Target, a bacterial bis(5'-nucleosyl)-tetraphosphatase (asymmetrical): MVRRHSSERFQLSCGGVVYRLEGSQPVYLLLRAYKNWDFPKGLLQPGEKPIETALREISEETGLGTLRLPLGELYKETEPYGKHKIARFYLVNAPEGEVTLPSSPQLGRPEHHEFRWLHYEAARELLPPRLQTILDWAHKEIRTHVLHGLQS

Starting design, an 89-residue minibinder: SEEVREAREELREEGDPVMRRVREYIARRENRPMTPEERADFEELRRYADEADRRFSRLLNMPDSGALEDMSRMDRIFDNFEEPLEEHR

Backbone model:
């Protein structure tokens, strides 16, 4: 298949690797729909910047109200997958609040069936290879940031 | 509009094979003996697939107005079938 740069129309989903710190160790929020574990994300909407879509989708899918960006708008994208899809993930700190999995008006139920807060190794075991790459990057960046804060 | 028409056509092209494969898997599996745990997993799949099929059909037949956000949610649903079905090929 020939990939044409100027004619490629990729669907960009925007979301976040949502984490909080238990002591100095990050725990990551994963969401399950049916059998698949993922980070919170949704398709980029007209009129929104990617970061705006990411934060809105996280709030809508998890019910978390306090979202912070201590590492700024640093992000990583997946390689293309499926039919012309790319997912972009920011590093989003959610220091407090409970995940409620709010209902989707269209479904009459939450879009996701389950959520878990997991340490790196356990989260990695649940994620597909495409998202393991994202988690590995996020874990490295967050650990580096935490270590620099301890060394100041 | 043309944008909505193109999105709906793309949705059909992605979704028809997925839903066909899901229906075929369900038909094959429901005639086989199952443990209680396997039955629970199968019924979860059936419910998820039934909901997906109804929503897919509704989106394909609704008027063009107001459809884009709902179509984007079908993308996640189709993705959620791919990995489980690959394991059961």
């Amino acid at each position: 298949m020939v990939r044409r740069h100027s004619s490629e129309r990729f669907q960009l989903s925007c979301g976040g690797v949502v984490y909080r710190l238990e002591g100095s160790q990050p725990v990551y929020l994963l969401l399950r729909a049916y059998k698949n574990w993922d980070f919170p994300k949704g398709l980029l909407q007209p009129g929104e910047k990617p970061i705006e879509t990411a934060l809105r989708e996280i709030s809508e899918e998890t019910g978390l109200g306090t979202l912070r960006l201590p590492l700024g708008e640093l992000y990583k994208e997946t390689e293309p997958y499926g039919k012309h899809k790319i997912a972009r993930f920011y590093l989003v700190n959610a220091p407090e609040g409970e995940v409620t999995l709010p209902s989707s008006p269209q479904l009459g139920r939450p879009e996701h069936h389950e959520f878990r807060w997991l340490h790196y190794e356990a989260a990695r075991e649940l994620l597909p290879p495409r998202l393991q790459t994202i988690l590995d990057w996020a874990h490295k960046e967050i650990r580096t940031h935490v270590l620099h804060g301890l060394q100041s | 509009s043309e944008e909505v028409r193109e999105a709906r056509e793309e949705l059909r092209e992605e979704g028809d094979p997925v839903m066909r494969r899901v229906r075929e898997y369900i038909a094959r599996r429901e005639n086989r003996p199952m443990t209680p745990e396997e039955r629970a997993d199968f019924e979860e799949l059936r419910r998820y697939a039934d909901e997906a099929d109804r929503r897919f059909s509704r989106l394909l037949n609704m008027p063009d107005s107001g459809a884009l956000e709902d179509m984007s949610r079908m993308d996640r649903i189709f993705d959620n079938f791919e990995e489980p079905l690959e394991e059961h090929r």

The site is largely polar. The binder's second helix rests against the target's Tyr34 and Leu107. Its third helix sets arginines against target Glu60, Glu61 and Glu111, and aspartates against target Lys85, which also pairs with Glu14 of the binder's first helix. Nobody has measured binding here: all structures and outcomes come from computational prediction.

## Position 73

Does serine in place of the binder's Arg73 give the target a stronger partner? No, the prediction is for an equivalent one.

This third-helix arginine forms salt bridges with target Glu60 and Glu111, whereas serine only grazes target Gln106. The bridges apparently add little, perhaps because water competes well for these charges. The starting design remains the incumbent, the best so far.

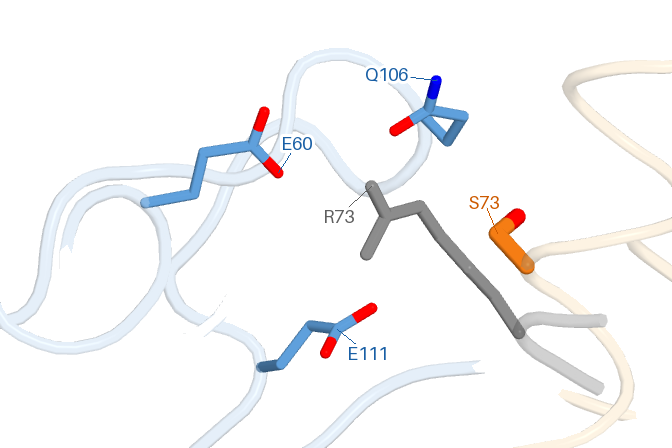
Serine (orange) in place of binder Arg73 (gray), with target Glu60, Gln106 and Glu111 in blue. In every panel, a dashed line is a polar contact in that particular model; the description keeps to bonds found in a majority of the models.

## Position 70

Would threonine in place of Asp70 hurt the binder's grip? Yes, it is predicted to weaken binding.

Asp70, in the third helix, lies against target Gln106 and hydrogen-bonds to it. The mutant cannot be placed reliably on the target, so any reason is tentative: threonine may lose that bond, or its branched side chain may suit the helix poorly. Aspartate stays.

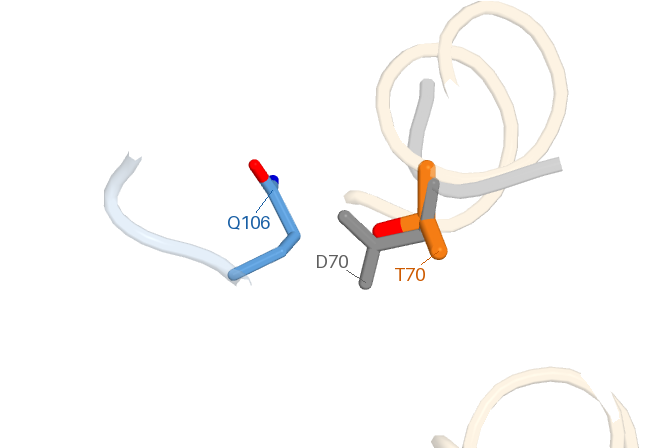
Threonine in place of binder Asp70, with target Gln106.

## Position 80

Where does a binder with tyrosine in place of Asn80 stand relative to the incumbent? Behind it in predicted binding.

This third-helix asparagine lightly brushes target Ala33, Tyr34 and Asn36. A large ring may not fit there, though the mutant's placement is too uncertain to show a clash. The mutation is dropped.

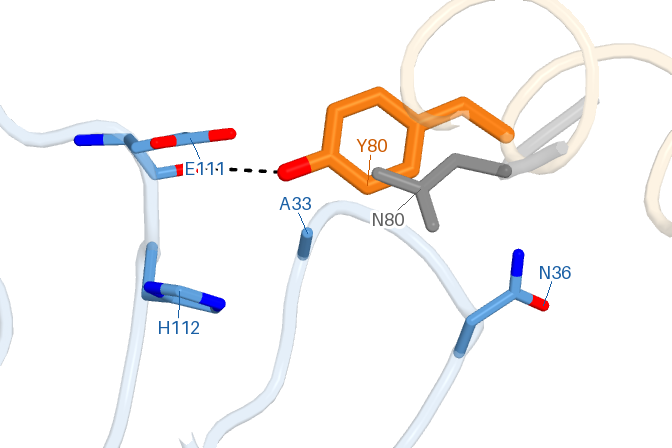
Tyrosine in place of binder Asn80, with target Ala33, Asn36, Glu111 and His112.

## Positions 10 and 73

Is leucine in place of the binder's Glu10, with lysine in place of Arg73, favourable or unfavourable for binding? Favourable, as modelled.

Glu10, in the first helix, has no lasting contact, but leucine nestles against target Val2, Gln11 and His84. Lys73 keeps the bridge to target Glu111 and trades Glu60 for Glu57. Binder Glu3, Leu11 and Glu69 gain contacts with target Met1, Gln11 and Gln106 respectively, while binder Tyr48 leaves target His113.

Since Arg73 appears dispensable, the new first-helix packing is a plausible cause, but neither mutation is tested alone. Both carry forward.

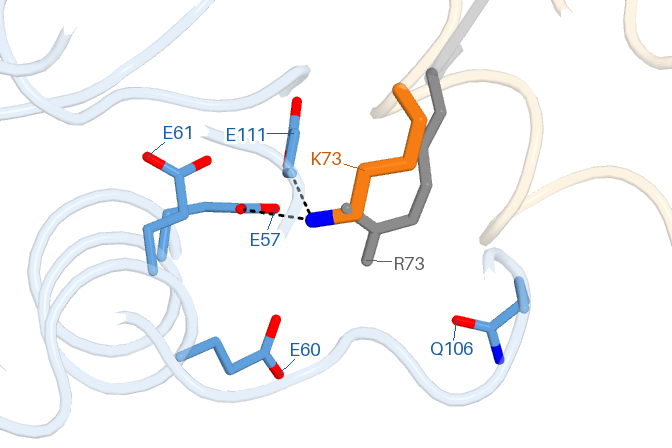
Lysine in place of binder Arg73, with target Glu57, Glu60 and Glu111.

## Position 44

Is glycine in place of the binder's Glu44 bad news for binding? No, the prediction is neither good nor bad.

This second-helix glutamate leans on target Tyr34, which glycine scarcely reaches. Binder Leu11 also loses its packing against target Gln11. Neither contact seems essential, and the incumbent stands.

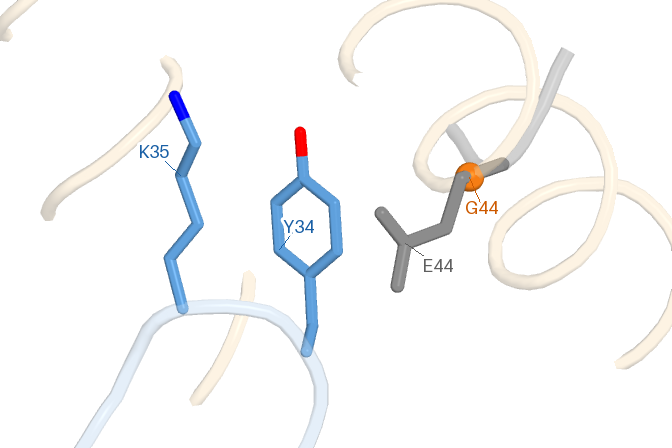
Glycine in place of binder Glu44, with target Tyr34 and Lys35.

## Position 78

Is tyrosine in place of the binder's Phe78 likely to hurt the interaction? Yes, it is expected to.

This third-helix ring only skims target Lys85, and the mutant has no dependable bound arrangement. The contacts do not explain why an added hydroxyl matters. Phenylalanine stays.

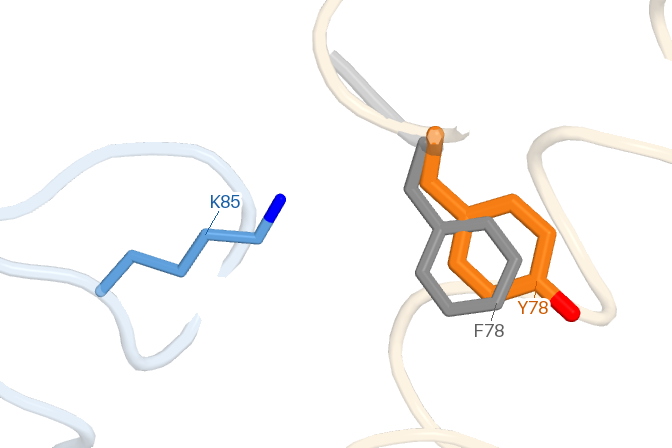
Tyrosine in place of binder Phe78, with target Lys85.

## Positions 68 and 69

Do lysine in place of the binder's Leu68 and phenylalanine in place of Glu69 give the target a stronger partner? No, a far weaker one is predicted.

In the third helix, Leu68 meets target Pro46, while Glu69 rests on and hydrogen-bonds to target Gln106. The mutant's position is unresolved. A charge facing nonpolar proline and a ring unable to replace the hydrogen bond could each be costly. Neither is kept.

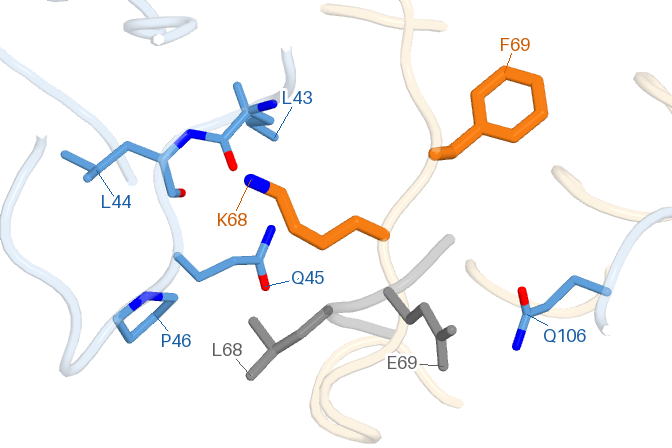
Lysine and phenylalanine in place of binder Leu68 and Glu69, overlaid on the earlier design's pose, with target Pro46 and Gln106.

## Position 51

Would leucine in place of Glu51 hurt the binder's grip? Yes, computed binding weakens.

Glu51, in the second helix, forms a salt bridge with target Arg109. Leucine cannot supply that charge, and the mutant is not docked with confidence. This pairing seems to matter, and glutamate stays.

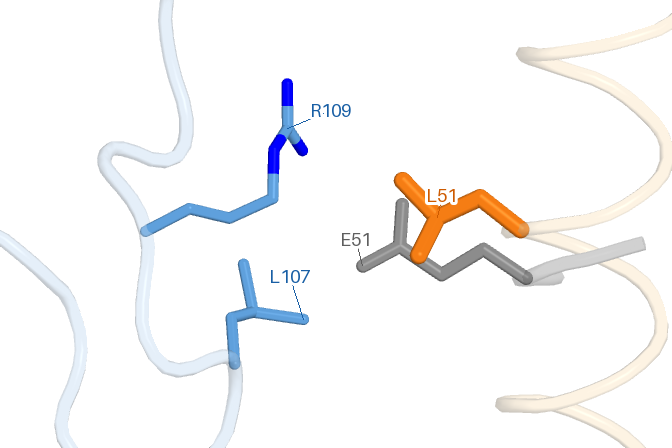
Leucine in place of binder Glu51, with target Leu107 and Arg109.

## Position 11

Where does threonine in place of Leu11 put the binder relative to the incumbent? Far ahead in predicted binding.

Leucine merely presses against target Gln11, whereas threonine hydrogen-bonds to it. A small hydroxyl-bearing side chain probably suits that amide better and may let the first helix seat differently.

Binder Glu14 now touches target Gly82, and binder Arg55 bridges to target Glu111. Binder Arg76 shifts its packing from target Glu111 to Ala33, while binder Glu69 and Asn80 lose theirs on target Gln106 and Ala33. This mutant becomes the incumbent.

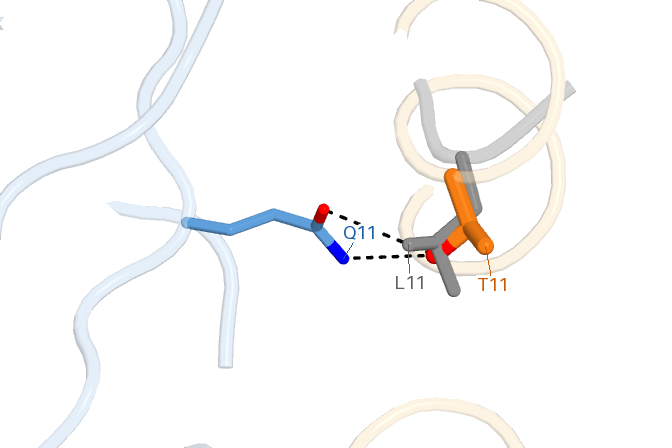
Threonine in place of binder Leu11, with target Gln11.

## Positions 80 and 83

Is alanine in place of the binder's Asn80, with histidine in place of Glu83, favourable or unfavourable? Favourable for predicted binding.

In the incumbent, Asn80 hydrogen-bonds to the target backbone at Ala33, Lys35 and Asn36 and lies against Tyr34 and Asn36. Alanine simply sits on Ala33. Further along the third helix, histidine reaches target Pro128, where glutamate has no steady partner.

Burying polar groups has a price, so packing may be a fair exchange for those bonds. The mutations' separate shares are unknown, and both are kept.

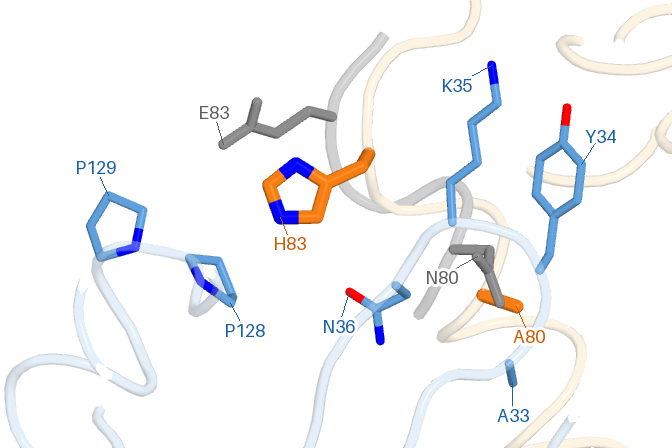
Alanine and histidine in place of binder Asn80 and Glu83, with target Ala33 through Asn36 and Pro128.

## Position 84

Is tyrosine in place of the binder's Pro84 bad news for binding? No, the prediction is good news.

By now this third-helix proline makes no consistent contact. Tyrosine offers a broad ring to target Tyr34 and Lys35, and binder His83 gains a hydrogen bond to the Lys35 backbone. These gains seem to outweigh lost contacts from binder Tyr48, Asp75 and Arg76 to target His113, Leu43 and Lys41 respectively. Tyrosine carries forward.

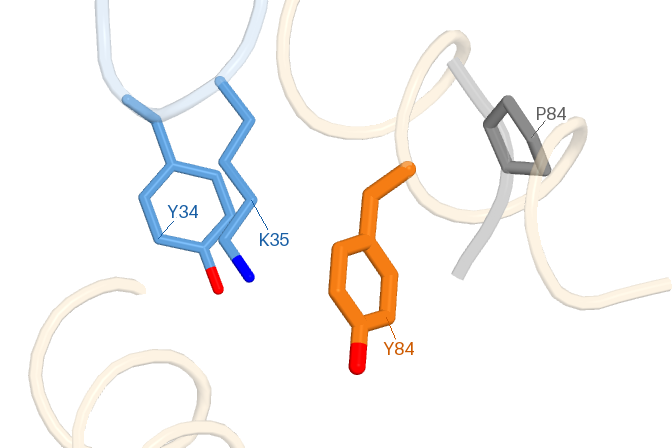
Tyrosine in place of binder Pro84, with target Tyr34 and Lys35.

## Positions 13 and 41

Are glutamine in place of the binder's Glu13 and glutamate in place of Asp41 likely to hurt the interaction? No, it is expected to stay about the same.

In the first helix, glutamine gives up a salt bridge to target Arg9 and a hydrogen bond to target His84, while binder Glu6 and Leu10 slip off target Val2. In the second, the longer Glu41 bridges to target Lys35, which aspartate hardly reaches. Gain and loss may cancel. Neither mutation is adopted.

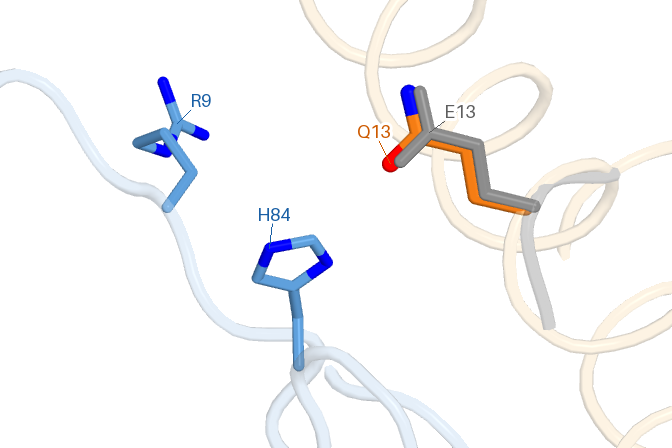
Glutamine in place of binder Glu13, with target Arg9 and His84.

## Positions 6 and 41

Do glutamine in place of the binder's Glu6 and valine in place of Asp41 give the target a stronger partner? No, a much weaker one, as modelled.

Glu6, in the first helix, bridges to target Arg4 and Arg9 and rests on Val2 and Arg9. Neutral glutamine retains only glancing contact. Position 41 stays marginal either way. Binder Arg55 also loses its bridge to target Glu111, and new contacts with target Lys85 and Gln106 do not compensate.

Losing the acid between two arginines is a plausible cause, though valine could also unsettle the second helix. The incumbent stands.

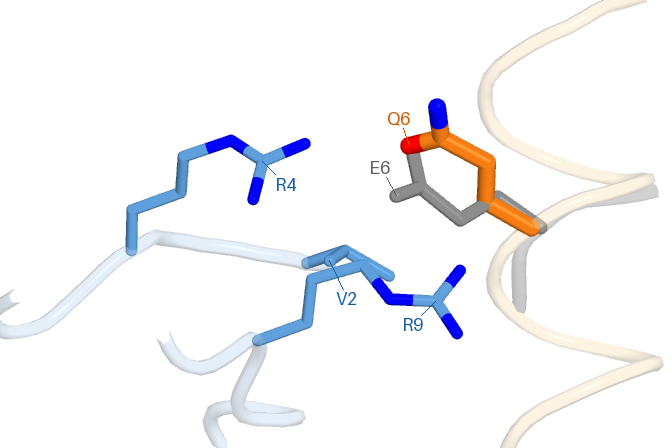
Glutamine in place of binder Glu6, with target Val2, Arg4 and Arg9.

## Positions 58 and 72

Would glycine in place of Arg58 and tyrosine in place of Ser72 hurt the binder's grip? Yes, predicted binding falls sharply.

Arg58 only brushes target Gln106, and glycine loses even that. Ser72, in the third helix, touches target Leu43 and hydrogen-bonds to its backbone. Tyrosine bonds to the target's Met1 backbone instead, lying across Leu43 and Gln45. Despite new contacts with target Lys41 and Lys85, binder Ala7 and Glu14 lose their hold on target Gln11 and Lys83.

The ring may displace the first helix, or glycine may loosen the second. Both are dropped.

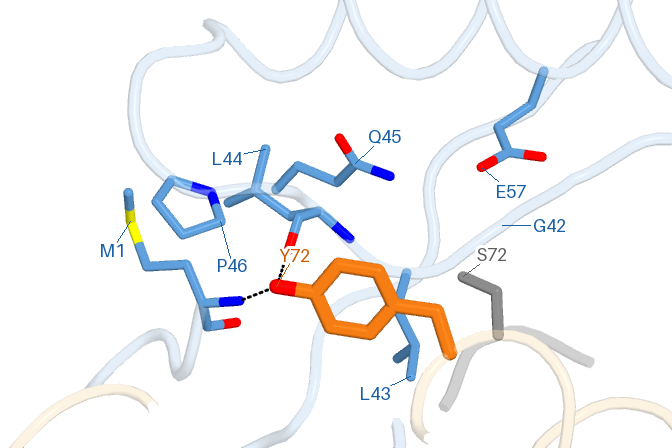
Tyrosine in place of binder Ser72, with target Met1, Leu43 and Gln45.

## Positions 7 and 45

Where does a binder with glycine in place of Ala7 and glutamine in place of Leu45 stand? Far behind the incumbent in computed binding.

Ala7's backbone hydrogen-bonds to target Gln11, and Leu45 lies against target Tyr34. The mutant yields no trustworthy complex. Glycine could still make the bond but may destabilize the first helix, while glutamine makes the second helix's contact less hydrophobic. Either could be responsible, and neither is kept.

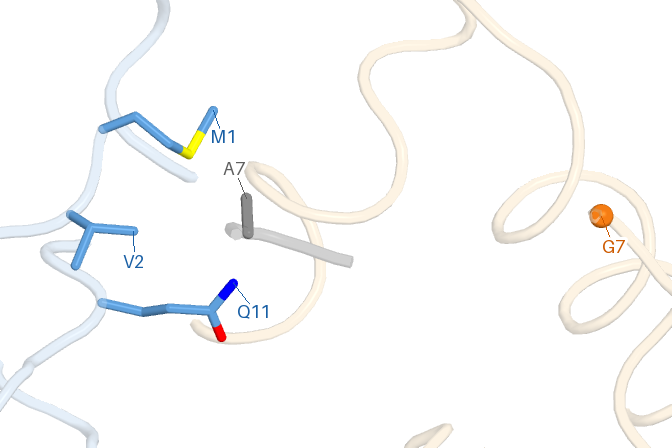
Glycine in place of binder Ala7, overlaid on the earlier design's pose, with target Met1, Val2 and Gln11.

## Position 72

Is glutamine in place of the binder's Ser72 favourable or unfavourable for binding? Neither; the prediction looks neutral.

Glutamine loses the hydrogen bond to target Leu43 but settles against Gly42 and Leu43. That bond therefore seems replaceable, and a longer, flexible side chain is tolerated. Serine stays.

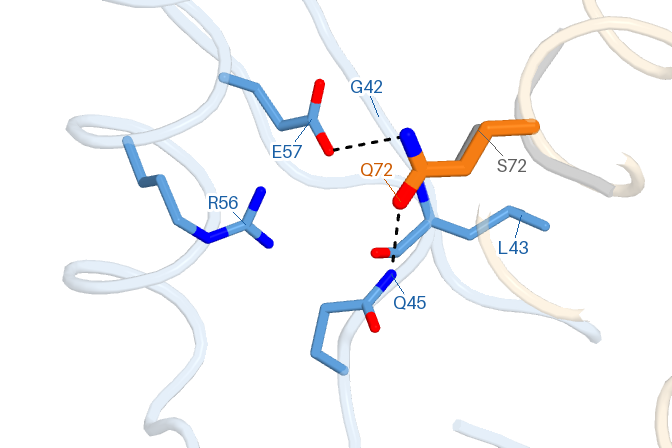
Glutamine in place of binder Ser72, with target Gly42 and Leu43.

## What this target wants

The best design overall: SEEVREARELTREEGDPVMRRVREYIARRENRPMTPEERADFEELRRYADEADRRFSRLLNMPDSGALEDMSKMDRIFDAFEHYLEEHR

It carries Leu10, Thr11, Lys73, Ala80, His83 and Tyr84. Its interface is modelled with confidence, and its predicted binding is far better than the starting design's.

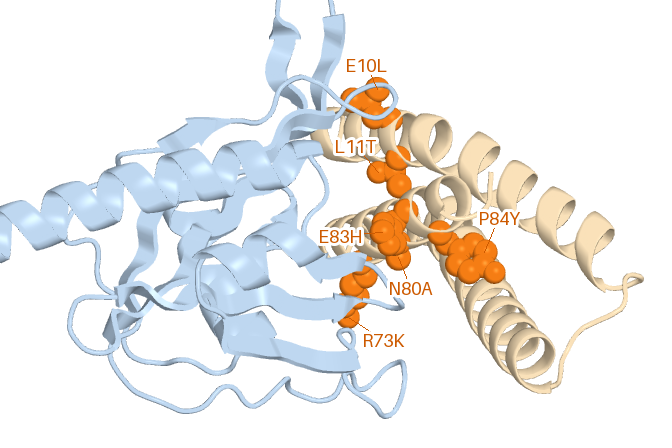
The final complex, with the target pale blue, the binder pale orange and side chains changed from the start as orange spheres.

The predictions favor a first helix seated against target Gln11, with a small hydrogen-bonding side chain at binder position 11, the clearest single gain, and a nonpolar one at 10. Acids at 6, 9 and 13 complement the target's Arg4 and Arg9 patch.

On the second helix, they favor an acid at 51 facing target Arg109, while binder Leu45 and Tyr48 cover target Tyr34. On the third, they favor an aromatic ring at 84, alanine at 80 together with histidine at 83, and retaining the Leu68 and Glu69 pair. Binder Asp75, Arg76 and Asp79 form salt bridges but are untested. Positions 44 and 73 look tolerant.

The predictions argue against threonine at 70, leucine at 51 and tyrosine at 78 or 80. Evidence from paired mutations also suggests caution about neutralizing Glu6, making 45 or 68 polar, or placing valine at 41, rings at 69 or 72, or glycine at 7 or 58.